A binder at this site faces two kinds of chemistry. The target's strands offer backbone groups that need well-placed hydrogen-bond partners, while a nearby helical stretch presents large, oily side chains that shed water when covered. The target is a DUF3019 domain-containing protein from Psychrosphaera, possibly just one domain of it, and the binder is a nanobody.

Target sequence: MQFTFNHAVNRLILGKLSLLLTIFTMSPANAANETLTITPDQCVALTQGQRCYVDATLTWTSPTVGNYCLYSSQQVKPLTCWQLKNSGQFSREFADDKNIIFTLKIENEAAEIATQQLKITWVHQKRGQPRMWWRIF

Starting nanobody: QVQLQESGGGLVQPGGSLRLSCAASGSISSSYFVGWYRQAPGKQREPVAISVSPTQNNYAEPVKGRFTISRDNAQNKVYLQMNSLKPEDTAVYYCWLLDSSLRLLSWGQGTQVTVSS

Here is the predicted structure of the unmutated complex.
Amino acid sequence: MQFTFNHAVNRLILGKLSLLLTIFTMSPANAANETLTITPDQCVALTQGQRCYVDATLTWTSPTVGNYCLYSSQQVKPLTCWQLKNSGQFSREFADDKNIIFTLKIENEAAEIATQQLKITWVHQKRGQPRMWWRIF
Amino acid sequence: QVQLQESGGGLVQPGGSLRLSCAASGSISSSYFVGWYRQAPGKQREPVAISVSPTQNNYAEPVKGRFTISRDNAQNKVYLQMNSLKPEDTAVYYCWLLDSSLRLLSWGQGTQVTVSS
């Protein structure tokens, strides 16, 4: 009687693995990808917590012609929008003391279709303490 | 190993200008960060300016709007233009070279700047 129990458990385990494989084959690998890039992708301040200034360009592409808007974490309104496009570019001086997140969205849709960040880094820690290599310097 | 040598320091009156130069003994990769640091007598060293690229420069607050960093990778030189100089700018000025991970690659021996009447 214990051998029949082990056989039934093995069949249930195999059935669960088949369901997991079905879900795995429905992955987004079939979807064409939107891209969003920023150049440069980092801003180097002298001291932690200071505003970092950089001229940066965001570039996006899409497999689909549509209406797209670019957003930043610094403001509620979009930086700009494009009508009936599948690519675009936006350049500005950005300034912040923390990382800026950029988001591409289809107009009037909430879903974020691509994201990128401008990373803020520094060479000197707040309150005059250097990074480890600066302490040797 | 890249060696750095500063020049262009000297004595100048308040409100005057100086241009510091930093000559490198070898190529400065476009991926390297270049900067200036200063140390006044009895003070801790403080950062002055950094150039990450031709289009990204950042400055310490006391010098912003008065100092301009630039570089000429073809001539392997870095510059610091200092305008509207104040007595508080009196220090030894050092140039330095960092890799893109902010690791120190080289630094110079410094040039004295004295702002006094």

All structures and binding outcomes here are computational estimates, and none has been measured. Numbering runs sequentially along each chain, without an antibody scheme.

At the start, the nanobody's CDR1 and CDR2 loops meet the target around Val44, while CDR3 and the framework cover the target's Trp133, Trp134 and Phe137. Each mutant is built from, and compared with, the best design so far, called the working design. All mutations are in the nanobody.

## Positions 56 and 58

Do Gln56Met and Asn58Glu, both in CDR2, strengthen or weaken the complex? They are predicted to weaken it greatly, and the starting design stays.

Gln56 hydrogen-bonds to the target backbone at Gln42 and Val44, and Asn58 at Val44 and Tyr53. Methionine cannot match an amide's bonding, and glutamate is longer than asparagine and normally only accepts hydrogen bonds. Either could matter, though the mutant has no reliable pose to inspect.

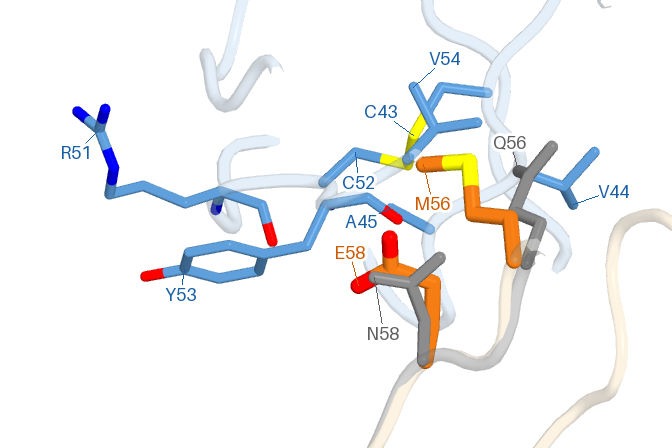
Gln56Met and Asn58Glu laid onto the earlier pose near target Val44 and Tyr53, with old side chains gray, new ones orange and target residues blue. In every panel, a dashed line is a polar contact in that particular model; some don't hold up in repeat predictions, and the text doesn't count them.

## Positions 52 and 59

Does the version with Val52Asp and Tyr59Phe in CDR2 improve on the working design? Yes, predicted binding improves greatly, and both mutations are carried forward.

Val52 rests against target Val44, whereas Asp52 only grazes target Pro40. Tyr59 brushes target Leu46 and Gln50, while Phe59 hydrogen-bonds to Gln50 through its own backbone. The nanobody's Thr55 also gains contact with Pro40. This suggests that the loop settles into a better position, but neither mutation can be credited alone.

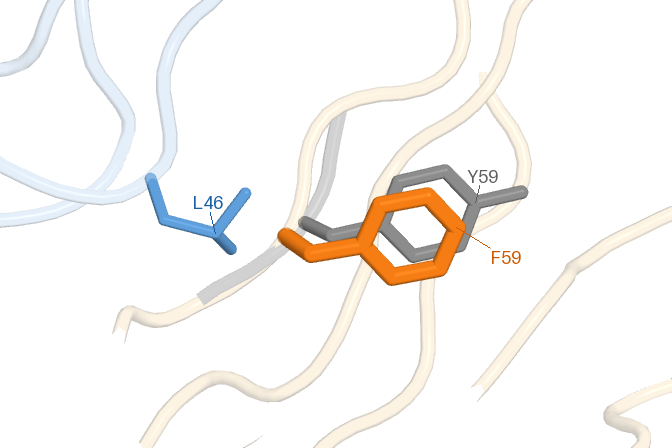
Tyr59Phe beside target Leu46.

## Positions 33 and 58

If Phe33His in CDR1 and Asn58Met in CDR2 were the only differences, would binding stay the same? No, it is predicted to fall sharply, so neither is kept.

Phe33 lies against target Gln42 and Val44, and histidine offers a smaller, more polar ring. Methionine removes the amide with which Asn58 bonds to the target backbone. Both losses are plausible causes, but no dependable pose emerges.

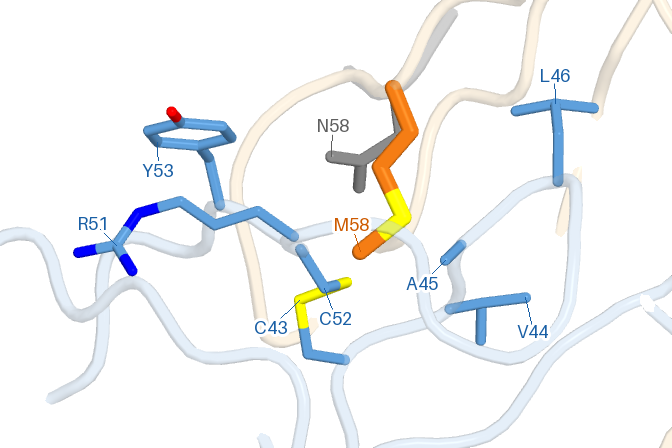
Asn58Met laid onto the earlier pose near target Val44, Cys52 and Tyr53.

## Positions 98 and 103

Is binding enhanced by Leu98Val and Arg103Gln in CDR3? No, predicted binding is essentially unaltered, and the working design stays.

Leu98 contacts target Trp133, and Val98 contacts both Trp133 and Trp134. Position 103 only skims Trp133, whether charged or neutral. The nanobody's Ile50 and Leu102 also pick up target Val123, so added contacts need not bring a predicted gain.

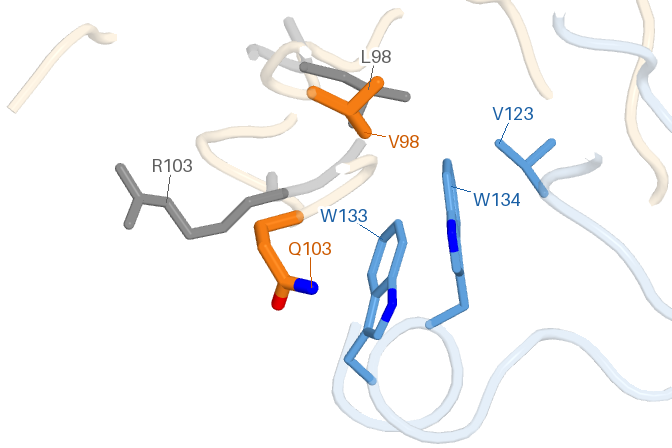
Leu98Val and Arg103Gln near target Val123, Trp133 and Trp134.

## Positions 32 and 54

What impact do Tyr32Asp in CDR1 and Pro54Gln in CDR2 have? Predicted binding strength increases, and both join the working design.

Neither position touches the target consistently, before or after, so contacts do not explain the gain. Replacing proline frees the backbone and aspartate adds charge, so an indirect effect on the loops is possible.

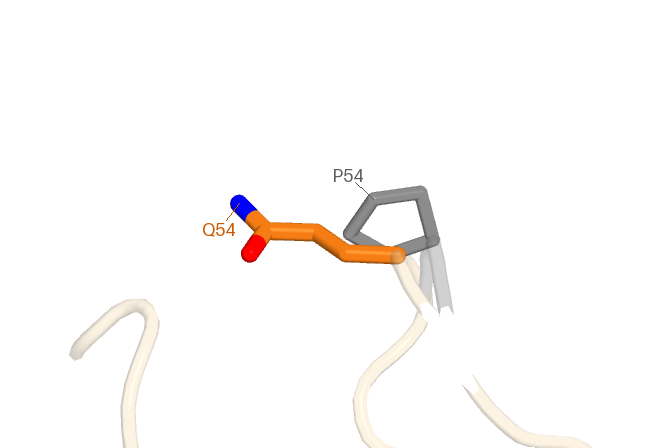
Pro54Gln, with no target residue close enough to be drawn.

## Positions 50 and 104

Do Ile50Thr in CDR2 and Leu104Val in CDR3 strengthen or weaken the complex? They weaken it in the prediction and are dropped.

Thr50 keeps isoleucine's contacts with target Val44 and Leu46, but brings a hydroxyl to an oily patch. Leu104 reaches target Trp133 and Phe137, whereas the shorter valine makes no lasting contact. The nanobody's Phe33 also loses its packing on target Gln42, and Arg45 on Phe137. Poorer hydrophobic coverage is a likely cause.

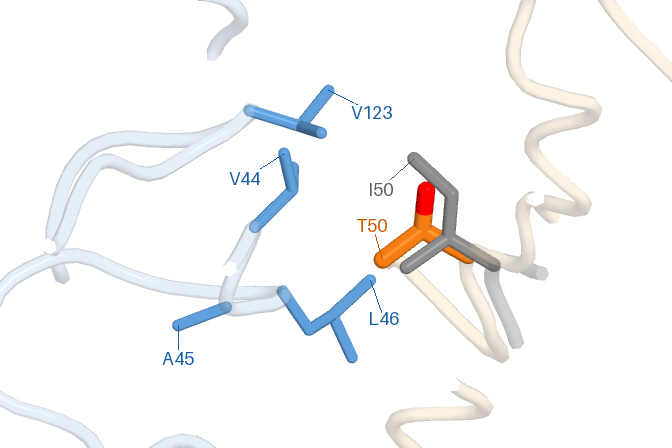
Ile50Thr near target Val44, Leu46 and Val123.

## Positions 58 and 100

Does the version with Asn58Tyr in CDR2 and Ser100Gln in CDR3 bind better? No, predicted binding declines steeply, and both are discarded.

Asn58 fits against target Cys52 while bonding to the neighbouring backbone, an arrangement a bulky tyrosine probably cannot copy. Ser100 bonds to target Gln42 through its own backbone, which glutamine could in principle preserve. Without a trustworthy pose, the cause remains uncertain.

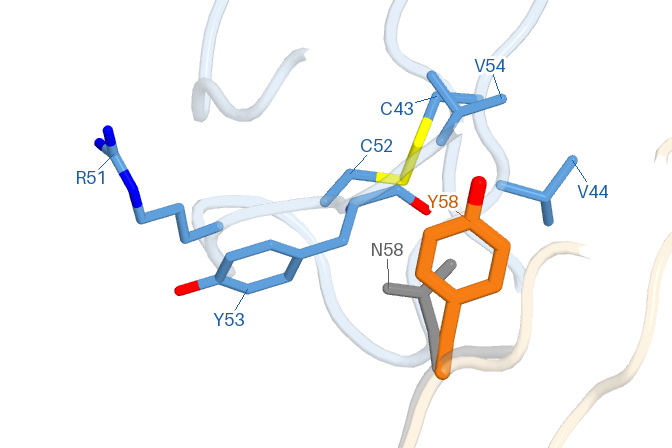
Asn58Tyr laid onto the earlier pose near target Val44, Cys52 and Tyr53.

## Positions 59 and 102

With only Phe59Tyr in CDR2 and Leu102Ile in CDR3, would binding stay the same? No, it is expected to decrease greatly, and neither is retained.

Phe59, whose backbone bonds to target Gln50, regains its original hydroxyl. Leu102 sits against target Val44, and isoleucine moves the side-chain branch closer to the backbone. These modest changes leave no credible pose, and the earlier contacts do not show why.

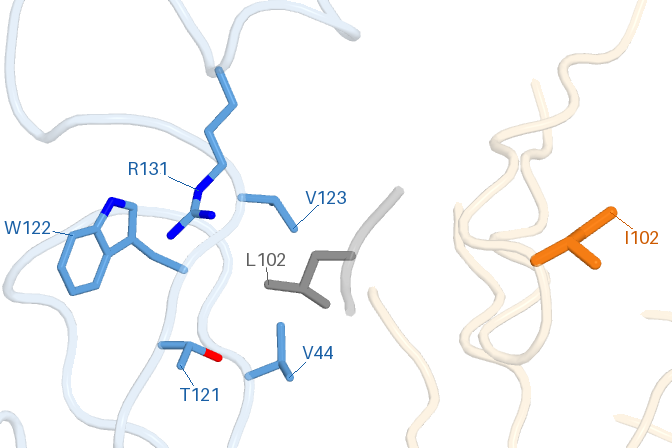
Leu102Ile laid onto the earlier pose near target Val44, Thr121 and Val123.

## Positions 33 and 102

Is binding enhanced by Phe33Asn in CDR1 and Leu102Val in CDR3? No, predicted binding is greatly diminished, so the working design stands.

Both original side chains cover target Val44. Asparagine is small and polar, and valine is shorter than leucine, so the pair may leave that patch exposed. The model cannot place this mutant with confidence.

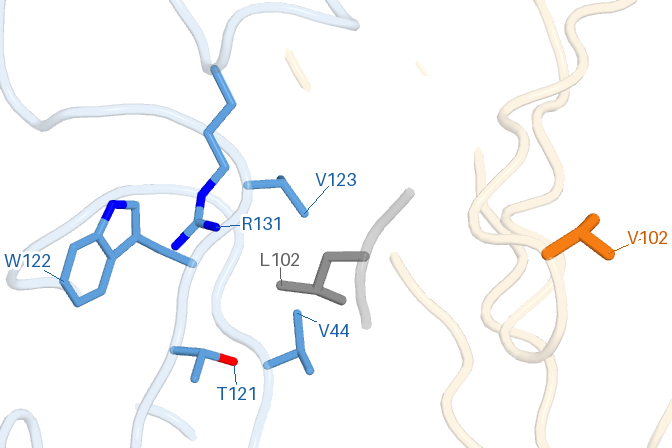
Leu102Val laid onto the earlier pose near target Val44, Thr121 and Val123.

## Positions 33 and 102 again

How do Phe33Leu in CDR1 and Leu102Phe in CDR3 affect binding? Its predicted strength decreases, and the pair is set aside.

Where Phe33 meets target Gln42 and Val44, Leu33 only brushes Val44. Phe102 keeps Val44 and extends to target Thr121 and Arg131. Moving the aromatic ring between loops apparently does not preserve the fit.

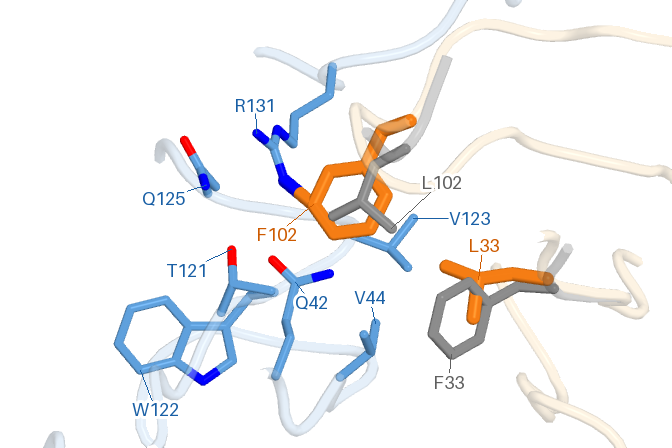
Leu102Phe and Phe33Leu near target Gln42, Val44, Thr121 and Arg131.

## Positions 50 and 55

Do Ile50Val and Thr55Asn in CDR2 strengthen or weaken the complex? The model has them weakening it greatly, and neither is kept.

Val50 still touches target Val44 and Leu46. Thr55 rests on target Pro40 and shares a backbone-to-backbone hydrogen bond with target Asp55, but Asn55 holds no stable contact. The nanobody's Gln56 also loses target Cys43. Threonine favors an extended backbone, so replacing it may loosen this segment, although the smaller valine could contribute.

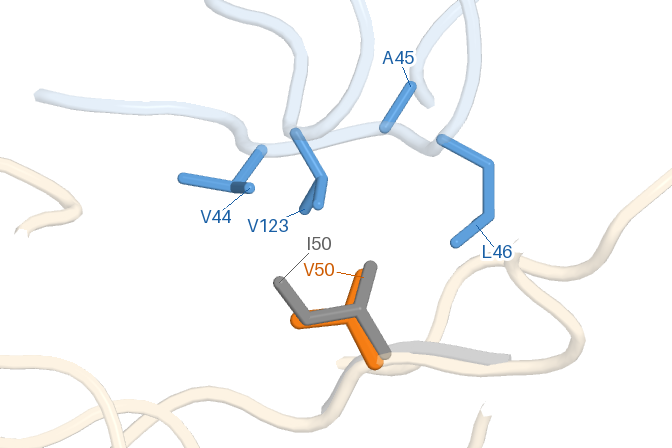
Ile50Val near target Val44, Leu46 and Val123.

## Positions 101 and 104

Does the version with Ser101Thr and Leu104Ser in CDR3 bind better? No, predicted binding is far poorer, and both are dropped.

Ser101 has no regular target contact, while Leu104 lies against target Trp133 and Phe137. A small, polar serine is ill suited to covering those rings, making it the likelier cause, though there is no reliable pose to confirm this.

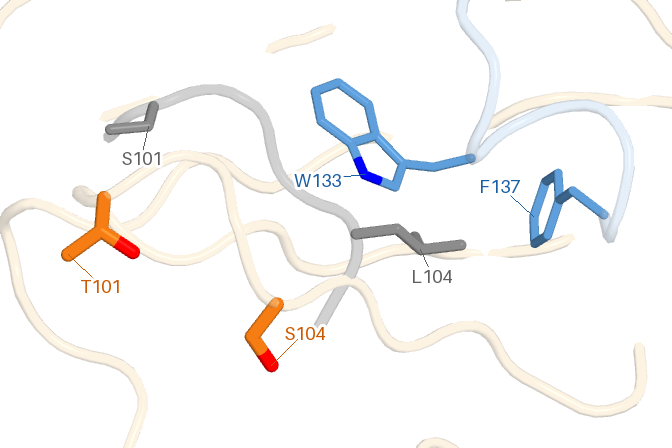
Leu104Ser and Ser101Thr laid onto the earlier pose near target Trp133 and Phe137.

## Positions 57 and 58

Would binding stay the same with only Asn57Leu and Asn58Ser in CDR2? No, it is predicted to drop sharply, and the working design is unchanged.

Asn57 only grazes target Tyr53, whereas Asn58 bonds to the backbone there and at Val44. Serine can hydrogen-bond too, but may be too short to bridge both sites. The mutant's placement is uncertain.

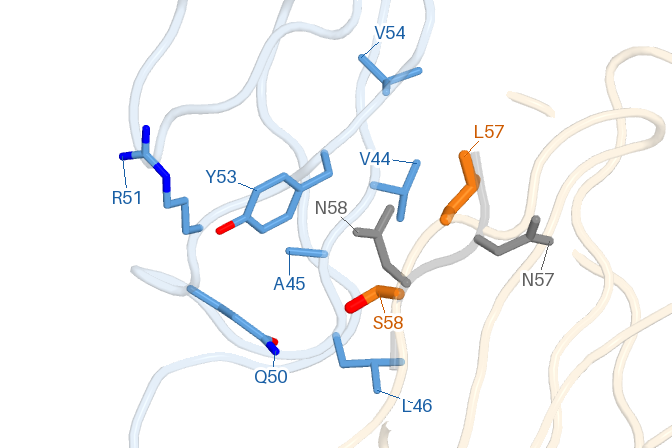
Asn58Ser and Asn57Leu near target Val44 and Tyr53.

## Positions 58 and 102

Is binding enhanced by Asn58Ser in CDR2 with Leu102Met in CDR3? No, computed binding is greatly diminished, and neither is carried forward.

Methionine remains hydrophobic and might replace leucine against target Val44, but no dependable pose emerges. Every mutant that replaces Asn58 fares this way, whatever its partner mutation. That strongly suggests the amide matters, although it is never changed alone.

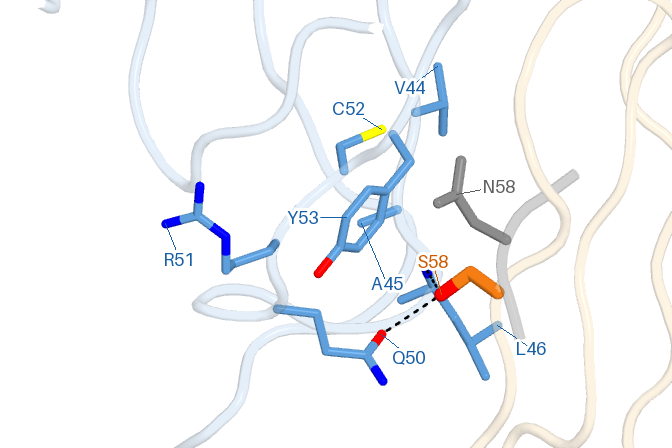
Asn58Ser near target Val44, Cys52 and Tyr53.

## Positions 102 and 104

What impact do Leu102Phe and Leu104Ile in CDR3 have? Predicted binding strength decreases, so both leucines stay.

Phe102 spreads from target Val44 to Thr121, Trp122, Val123 and Trp133. Ile104 keeps target Phe137 but loses Trp133. Elsewhere, the nanobody's Phe33 loses target Gln42, Tyr37 loses Phe137, and Arg45 loses its hydrogen bond to Phe137's backbone. The reshaped loop may disturb its neighbours.

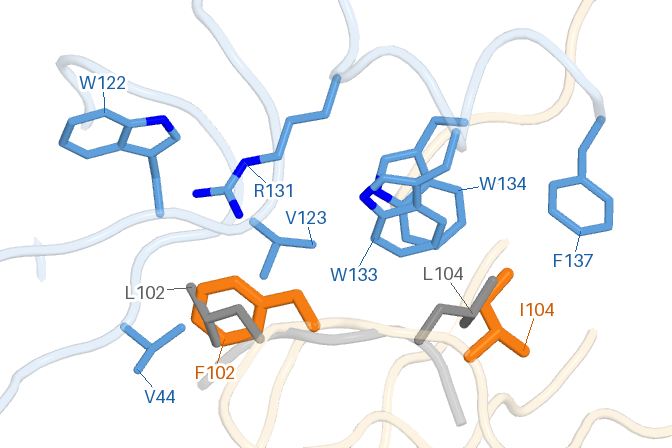
Leu102Phe and Leu104Ile near target Val44, Trp122, Trp133 and Phe137.

## Positions 100 and 102

Do Ser100Gly and Leu102Phe in CDR3 strengthen or weaken the complex? They are predicted to weaken it and are not adopted.

The flexible Gly100 only brushes target Gln42, losing serine's backbone hydrogen bond. Phe102 adds target Gln42, Thr121 and Met132 to Val44, while the nanobody's Phe33 loses Gln42. That loss recurs in every Phe102 mutant, hinting that the larger ring competes for space.

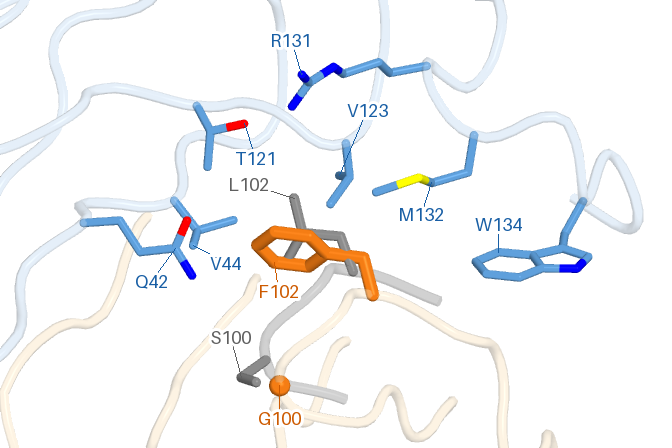
Leu102Phe and Ser100Gly near target Gln42, Val44, Thr121 and Met132.

## What the target asks of a binder

The best design carries Tyr32Asp, Val52Asp, Pro54Gln and Tyr59Phe. It is predicted to bind far better than the start, with moderate confidence in the modelled interface.

Final nanobody: QVQLQESGGGLVQPGGSLRLSCAASGSISSSDFVGWYRQAPGKQREPVAISDSQTQNNFAEPVKGRFTISRDNAQNKVYLQMNSLKPEDTAVYYCWLLDSSLRLLSWGQGTQVTVSS

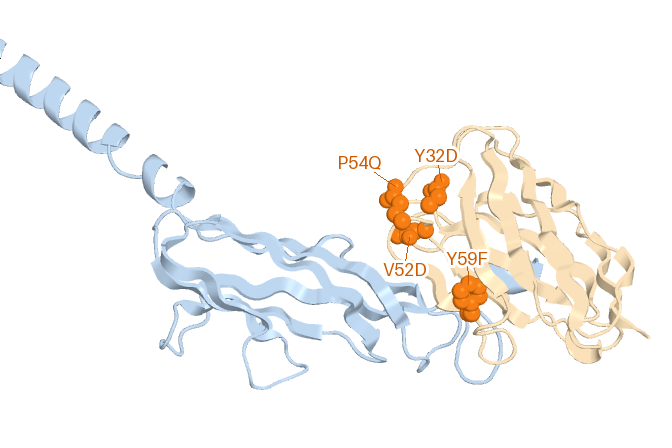
The final complex, with the target pale blue, the nanobody pale orange and side chains that differ from the start as orange spheres.

Along the target's strands, the predictions favor amides that hydrogen-bond to backbone, especially the nanobody's Asn58, alongside Gln56. The backbones of Thr55, Phe59 and Ser100 add further hydrogen bonds. Around target Val44 and Leu46, they favor a hydrophobic cover of aromatic Phe33 and aliphatic Ile50 and Leu102. At the target's aromatic end, Leu104 reaches Trp133 and Phe137, joined by Tyr37, Arg45, Trp96 and Trp107, which are never varied.

Because mutations come in pairs, these individual preferences are inferences. The predictions argue against replacing Asn58, shrinking or adding polarity to the hydrophobic side chains at 33, 50 and 104, and enlarging Leu102 for extra contact. They favor keeping that core and exploring loop positions at its edge.